# Editing an antibody Fv against a Streptomyces copper ion binding protein

Target, a copper ion binding protein from Streptomyces: MSTQTITTYAVSGMSCGHCKATLTKVIGELDGVTGVEVDLRAGQVSVSSSTEPDDALIAEVVDEAGYEVTGRA

Starting Fv, numbered sequentially along each chain: VH: QVQLVQSGAEVKKPGESLKISCKGSGYTFTDYFIGWVRQKPGKGLEWVGIIDIKKSKTRYSPSFQGLVTFSADKSSSTAYLQWSSLQASDTAIYYCARALGAKARHALAVWGQGTTVTVSS VL: QSVLTQPPSASGTPGQRVTISCSGGSSNKGLFFVNWYQQLPATAPKLLIYNADDRASGVSDRFSGSKSGTSASLAISGLQSVDEADYFCAALDVQLRVMLFGGGTKLTVL

Predicted complex (target, then binder):
């Protein structure tokens, strides 16, 4: 994937259980997103995308899922 | 048993203020978001907005921004919807509803019975 | 103004499977956090499905939800007369940061 951009977000409120599955599902449905990696221990979500990600859109989706983006990592 | 009980029907004139209530019981009031939904006579459902009771943070639909205010009294487990100046177009049933949980804050699982607000001259 | 699109009506006979579609939003992005509500006459809405395909507690497994792209569906299998009601979808419009409702579908059981 030579055209992919990886952007990592710091996300608070993630605990064990369903966090990874939920965030992977909803972020992965955003246009241009090709992959999602959740690191529960680091409190980080890495988004692989074919275009520059929309930080505000990702923050909104994460917020509606019950978590909070605190910035780019 | 989780329950939301709303205040009684209101008949008002244009320009008057109004504050209606939604009292929660059977659960920890501050652990859940409360949503407000409008239904005009013979019409569908409209999202008015949502309040994070614990943090007192609100989000309003753009159609209602600046027209209504949400608030809550944690000690009485009561949420409020308030207008400073009613219009005839505000005539509707207003529902409060509790979110399913913290991780499904947009899914409204427990509903009050609705408060009918009639605004006419 | 901006609402999700549902057929205004649907019908079926007892025992049949019916589906109700939901599409739209302010963009060509997918639907997010799709919920389905049932509203019986003169009553408050009842949550059936959340997150597109998760059934709310106490809801019959005759109700199921699905989503594909910009479209979502509610399916009711084994249709019963008690299913006669209005059905509303709701979804997050991530651009506008609001929950949108569909216009509602009146289901008639023949």

All structures and outcomes here were computed predictions, none confirmed by experiment.

## Round 1: heavy-chain H106A; light-chain F32V, F33Y, M99R

With heavy-chain H106A and light-chain F32V, F33Y and M99R, the design ranked higher and became the parent sequence. In CDR-L1, Y33 kept phenylalanine's contacts with target V26, V61, E64 and A65 and added a hydrogen bond to the V61 backbone. Light-chain V32 met target V26, whereas F32 had lain against target E29 and L30. Target E64 lost its salt bridge to heavy-chain R59 but gained one to R99 in CDR-L3, plus a hydrogen bond from the backbone of A106 in CDR-H3. No edit could be credited alone.

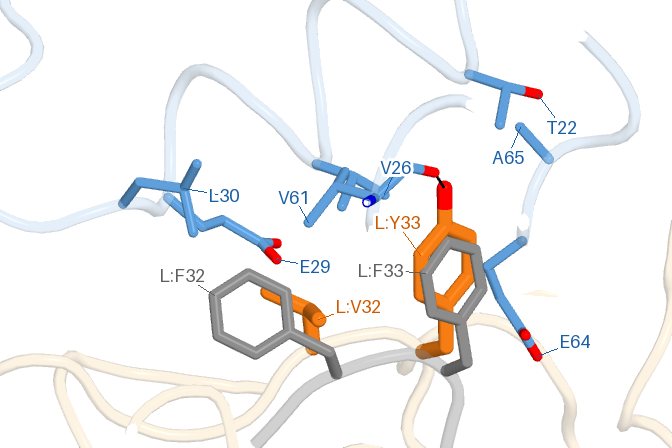
Light-chain F33Y and F32V near target V26, V61 and E64, with old side chains gray, new ones orange and target residues blue. The close-ups each come from a single predicted structure, whose polar contacts are dashed; the text goes by what most predictions agree on, which may be fewer bonds.

## Round 2: light-chain K29V, Y33M, D54K, R99K

Light-chain K29V, Y33M, D54K and R99K ranked lower than the parent sequence, which was kept. The Fv bound in a different modelled pose, with M33 beside target E64 and G66, away from V26 and V61. Light-chain K99 still paired with target E64, while V29 and K54 made no lasting contact. Losing the ring from the hydrophobic patch may have unseated the antibody.

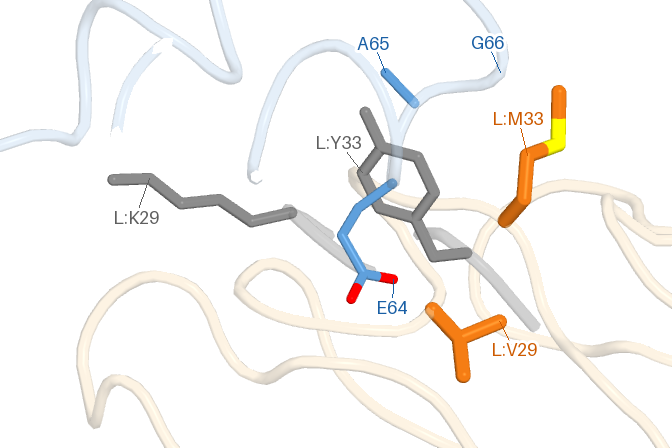
Light-chain Y33M and K29V with target E64, A65 and G66, the old binder superimposed on the new pose.

## Round 3: light-chain V32A, Y33L

Two smaller side chains, light-chain V32A and Y33L, ranked lower and were dropped. A32 no longer reached target V26. L33 still met target V26, V61 and E64 but lost A65 and the backbone hydrogen bond, suggesting that hydrophobicity alone was not enough for this patch.

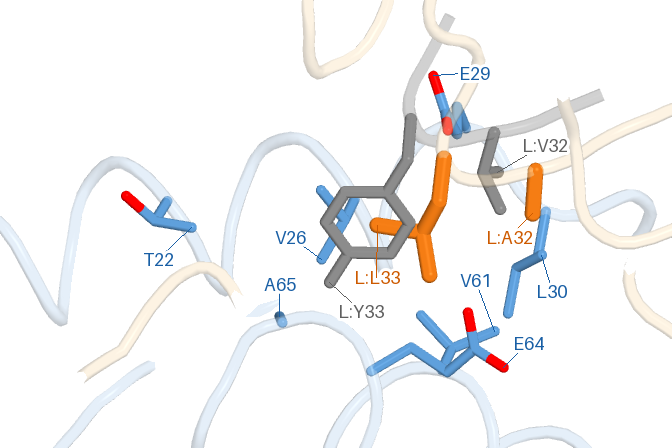
Light-chain Y33L and V32A near target V26, L30 and V61.

## Round 4: light-chain Y33D, V94D

Light-chain Y33D and V94D sent the design far lower in rank, and both were discarded. No reliable complex was predicted. Y33 had covered target V26 and V61, and V94 in CDR-L3 had covered target L30 and L57. Carboxylates probably suited neither these nonpolar spots nor their acidic surroundings.

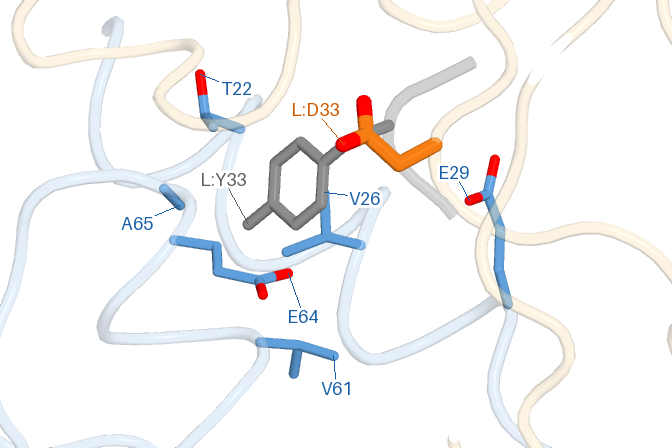
Light-chain Y33D with target V26, E29, V61 and E64.

## Round 5: heavy-chain A102R; light-chain N28K, V94P

Combining heavy-chain A102R with light-chain N28K and V94P gave a higher-ranked design, the new parent sequence. N28 had only grazed target D31, whereas K28 rested against it and hydrogen-bonded to it through its own backbone. Neighbouring light-chain K29 gained contacts with target G28 and E29. Light-chain P94 preserved valine's contacts with target L30 and L57, and heavy-chain R102 merely brushed target G66. A better-seated CDR-L1 was one plausible explanation.

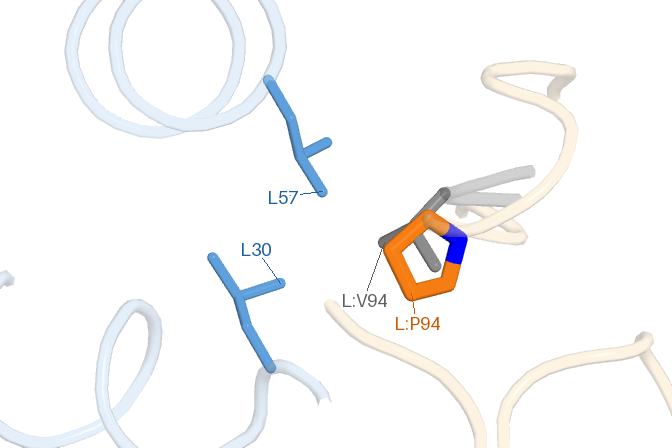
Light-chain V94P beside target L30 and L57.

## Round 6: heavy-chain R105N; light-chain K28H, K29N

Heavy-chain R105N with light-chain K28H and K29N ranked far lower, leaving the parent sequence in place. In CDR-H3, N105 still touched target E64 but lost arginine's salt bridge to target D63 and its hydrogen bonds. The light-chain replacements all but let go of the target loop around D31. Removing positive charge at two acidic sites probably compounded the cost.

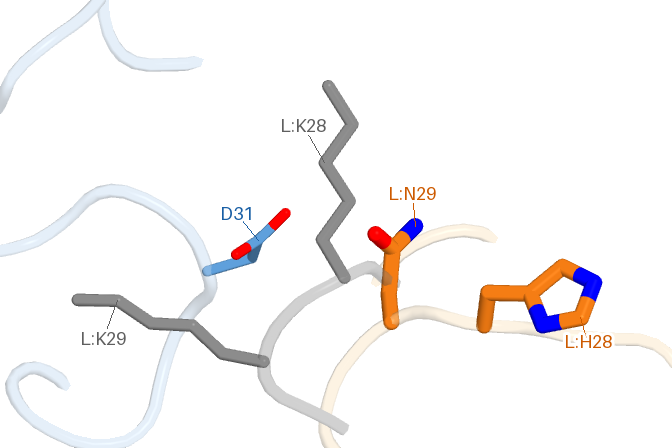
Light-chain K29N and K28H near target D31, the old binder superimposed on the new pose.

## Round 7: heavy-chain R59K; light-chain D53E, R97K, R99G

Heavy-chain R59K and light-chain D53E, R97K and R99G ranked far lower and were set aside. The complex could not be modelled with confidence. In the parent sequence, heavy-chain R59 had paired with target E60, light-chain D53 with target K25, and light-chain R99 with target E64, while light-chain R97 lay against target A56 and L57. Three edits conserved charge but altered shape, and glycine removed a bridging side chain outright; their effects were inseparable.

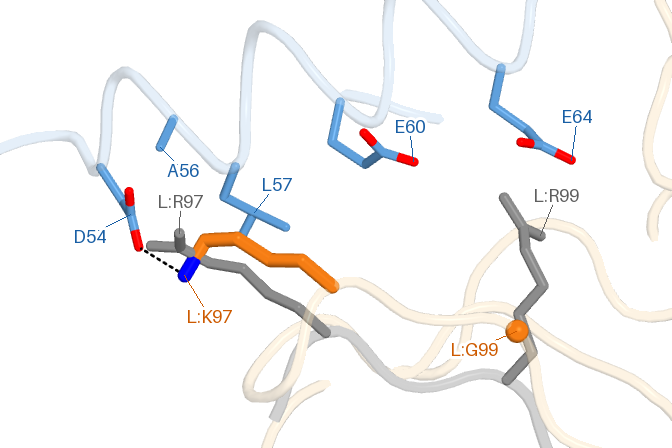
Light-chain R97K and R99G with target D54, L57, E60 and E64.

## Round 8: heavy-chain A99G, K103R

After heavy-chain A99G and K103R, both in CDR-H3, the design ranked far higher and took over as the parent sequence. K103 had only skimmed target E64 to Y67. R103 lay against target H18, hydrogen-bonded to it, and made a backbone-to-backbone bond with target A65. Its long, flat-tipped side chain seemed suited to reaching the histidine. Heavy-chain K55 also gained a salt bridge to target D63, although heavy-chain D52 came close to that like charge. G99 made no lasting contact but may have helped shape the loop.

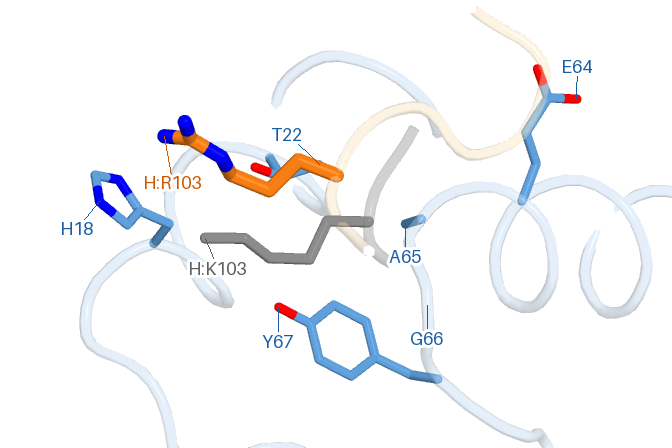
Heavy-chain K103R near target H18, A65 and Y67.

## Round 9: heavy-chain R102P; light-chain Y33K

Heavy-chain R102P and light-chain Y33K ranked far lower and were not kept. K33 still reached target V26 and found new hydrogen bonds, but lost tyrosine's hold on target V61 and A65. P102 gave up only glancing contacts, yet heavy-chain R103 lost its bond to target H18, perhaps because proline constrained the loop.

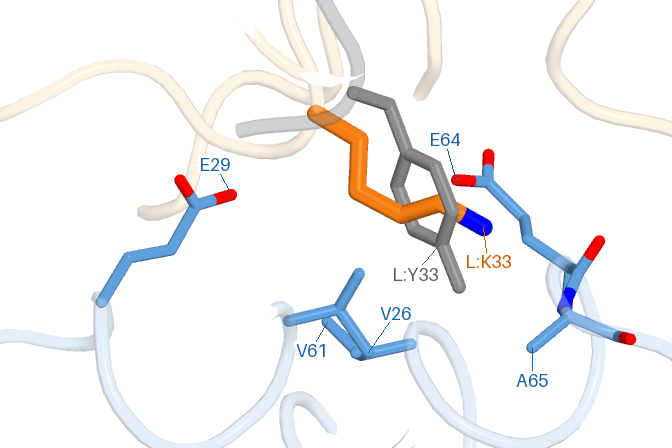
Light-chain Y33K with target V26, E29, V61 and E64.

## Round 10: heavy-chain R105G; light-chain S27N, L31W, Y33P

The set of heavy-chain R105G and light-chain S27N, L31W and Y33P fell far lower in rank and was abandoned. No dependable pose emerged. Light-chain S27 and L31 had been peripheral, so the likelier causes were losing arginine's bridge to target D63 and tyrosine's cover of target V26 and V61.

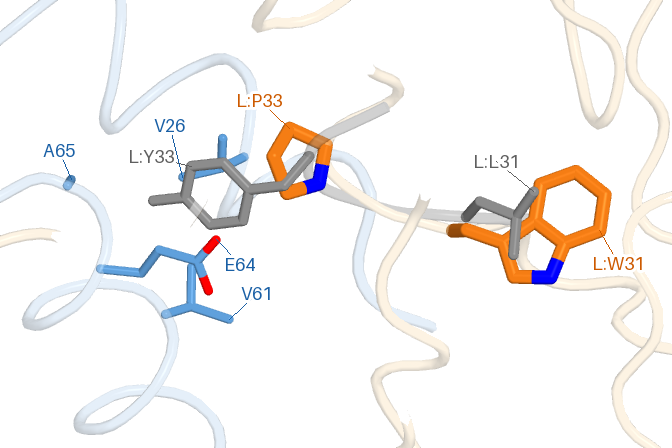
Light-chain Y33P and L31W with target V26, V61, E64 and A65, the variant superimposed on the earlier design's pose.

## Round 11: heavy-chain R103K, A106H; light-chain R97K

Two reversions, heavy-chain R103K and A106H, joined light-chain R97K in a design that ranked far lower, so the parent sequence stood. Heavy-chain H106 gained a hydrogen bond to target E64, and light-chain K97 kept arginine's contacts with target D54 and L57. Heavy-chain K103, however, lost target H18 and A65, and the bridge from heavy-chain K55 to target D63 vanished. Charge alone appeared insufficient at position 103.

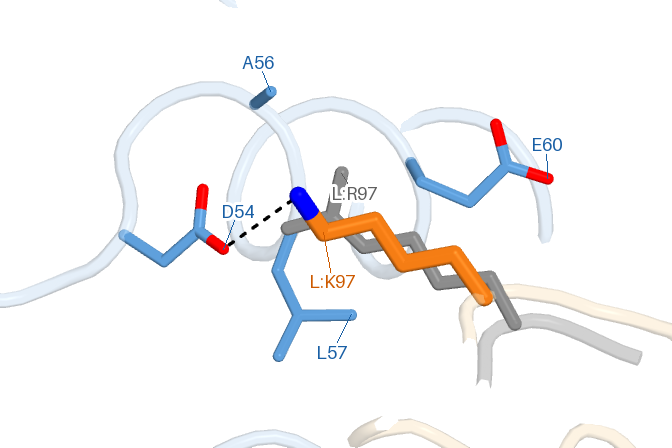
Light-chain R97K near target D54, L57 and E60.

## Round 12: heavy-chain R102K; light-chain S27T, V32N

Heavy-chain R102K plus light-chain S27T and V32N ranked far lower and went no further. Light-chain T27 gained contact with target D31, but polar N32 only grazed target V26, which valine had covered. K102 made no lasting contact, and heavy-chain R103 again lost its bond to target H18, hinting at an indirect role for R102.

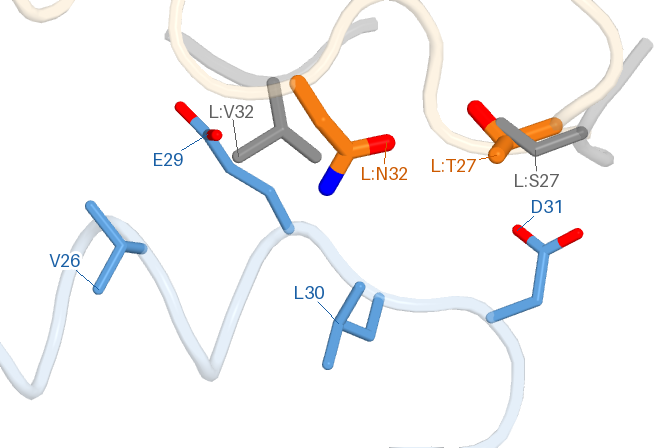
Light-chain V32N and S27T with target V26, L30 and D31.

## Round 13: light-chain K28T, K29M, R97K, R99L

Light-chain K28T, K29M, R97K and R99L produced a far lower rank and were rejected. The pose shifted: T28 scarcely reached target D31, M29 left that loop for target L57, and K97 and L99 lacked the arginines' salt bridges to target D54 and E64. With three fewer positive charges, the Fv presumably matched the acidic surface less well.

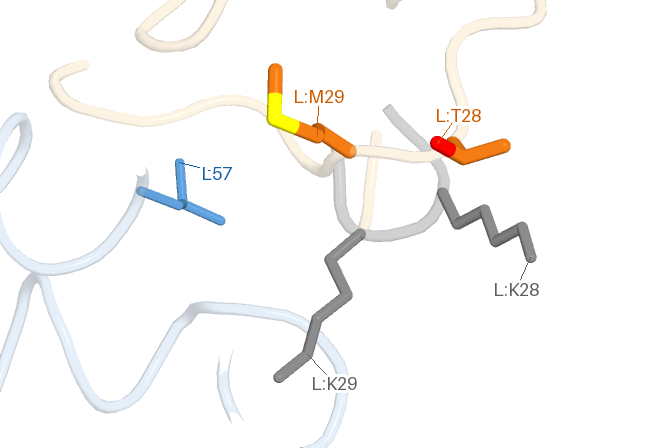
Light-chain K29M and K28T with target L57, the old binder superimposed on the new pose.

## Round 14: heavy-chain R103H; light-chain L92W

Pairing heavy-chain R103H with light-chain L92W ranked lower, and the parent sequence was retained. H103 kept contact with target H18 and A65 but hydrogen-bonded to target T22 and Y67 instead of H18. In CDR-L3, W92 spread over target L57, E60 and V61, where leucine had hardly touched the target, while light-chain P94 lost target L57. The contacts did not clearly explain the decline.

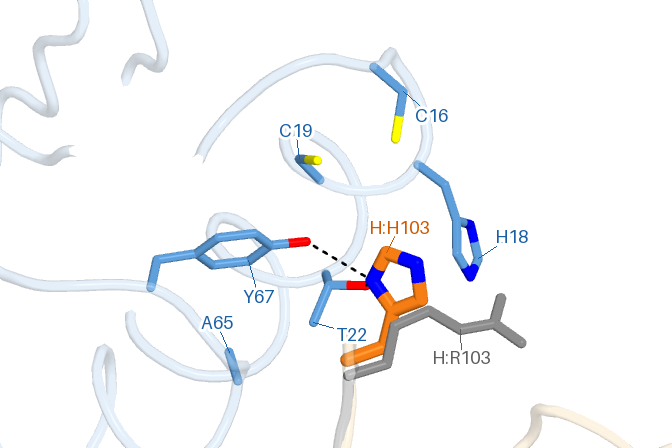
Heavy-chain R103H near target H18, T22 and Y67.

## Round 15: heavy-chain R103F; light-chain S27M, R97F

Heavy-chain R103F with light-chain S27M and R97F ranked far lower and was not adopted. F103 lay against target H18 but could not hydrogen-bond to it, and F97 kept target L57 but lost the bridge to target D54. M27 made no lasting contact, while light-chain K28 and K29 loosened their hold. The rings apparently replaced arginine's bulk without its polar interactions.

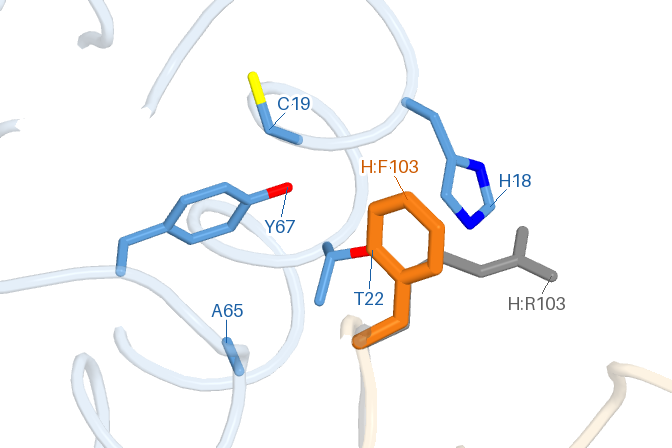
Heavy-chain R103F near target H18, T22 and A65.

## The resulting design

The best design came from round 8 and carried the edits of rounds 1, 5 and 8. It ranked far higher than the start, with a confidently predicted interface.

Its sequence: VH: QVQLVQSGAEVKKPGESLKISCKGSGYTFTDYFIGWVRQKPGKGLEWVGIIDIKKSKTRYSPSFQGLVTFSADKSSSTAYLQWSSLQASDTAIYYCARGLGRRARAALAVWGQGTTVTVSS VL: QSVLTQPPSASGTPGQRVTISCSGGSSKKGLVYVNWYQQLPATAPKLLIYNADDRASGVSDRFSGSKSGTSASLAISGLQSVDEADYFCAALDPQLRVRLFGGGTKLTVL

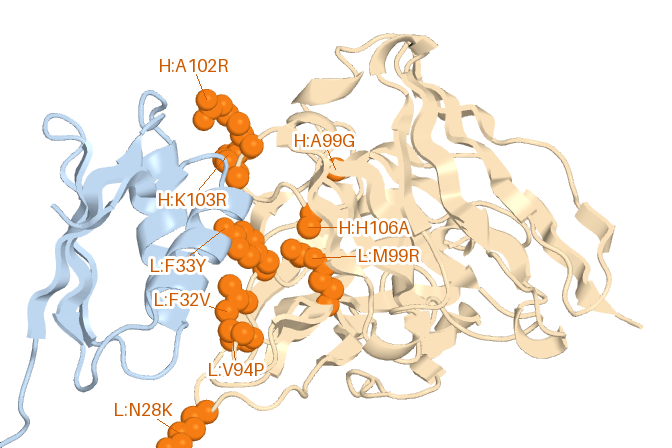
The final complex, with the target pale blue, the binder pale orange and side chains differing from the start as orange spheres.

## What this target wants from a binder

The predictions favored a hydrophobic centre ringed by mostly positive side chains, though edits were only tested in groups. At the centre, light-chain Y33 supplied a ring and a hydroxyl over target V26, V61 and A65, flanked by compact, nonpolar V32 and P94.

Around it, heavy-chain R59 paired with target E60, and heavy-chain K55 and R105 with target D63. Light-chain R97 and R99 bridged to target D54 and E64, K28 and K29 held the target's D31 loop, and framework K67 met target E29. Light-chain D53 answered target K25. Heavy-chain 103 fared best as arginine, which both contacted and hydrogen-bonded to target H18.

The predictions argued against replacing light-chain Y33, shrinking V32, putting polar or charged groups on the hydrophobic patch, or stripping positive charge from the rim. They also cautioned against assuming that lysine could stand in for arginine in CDR-H3, or that extra contacts meant a better design.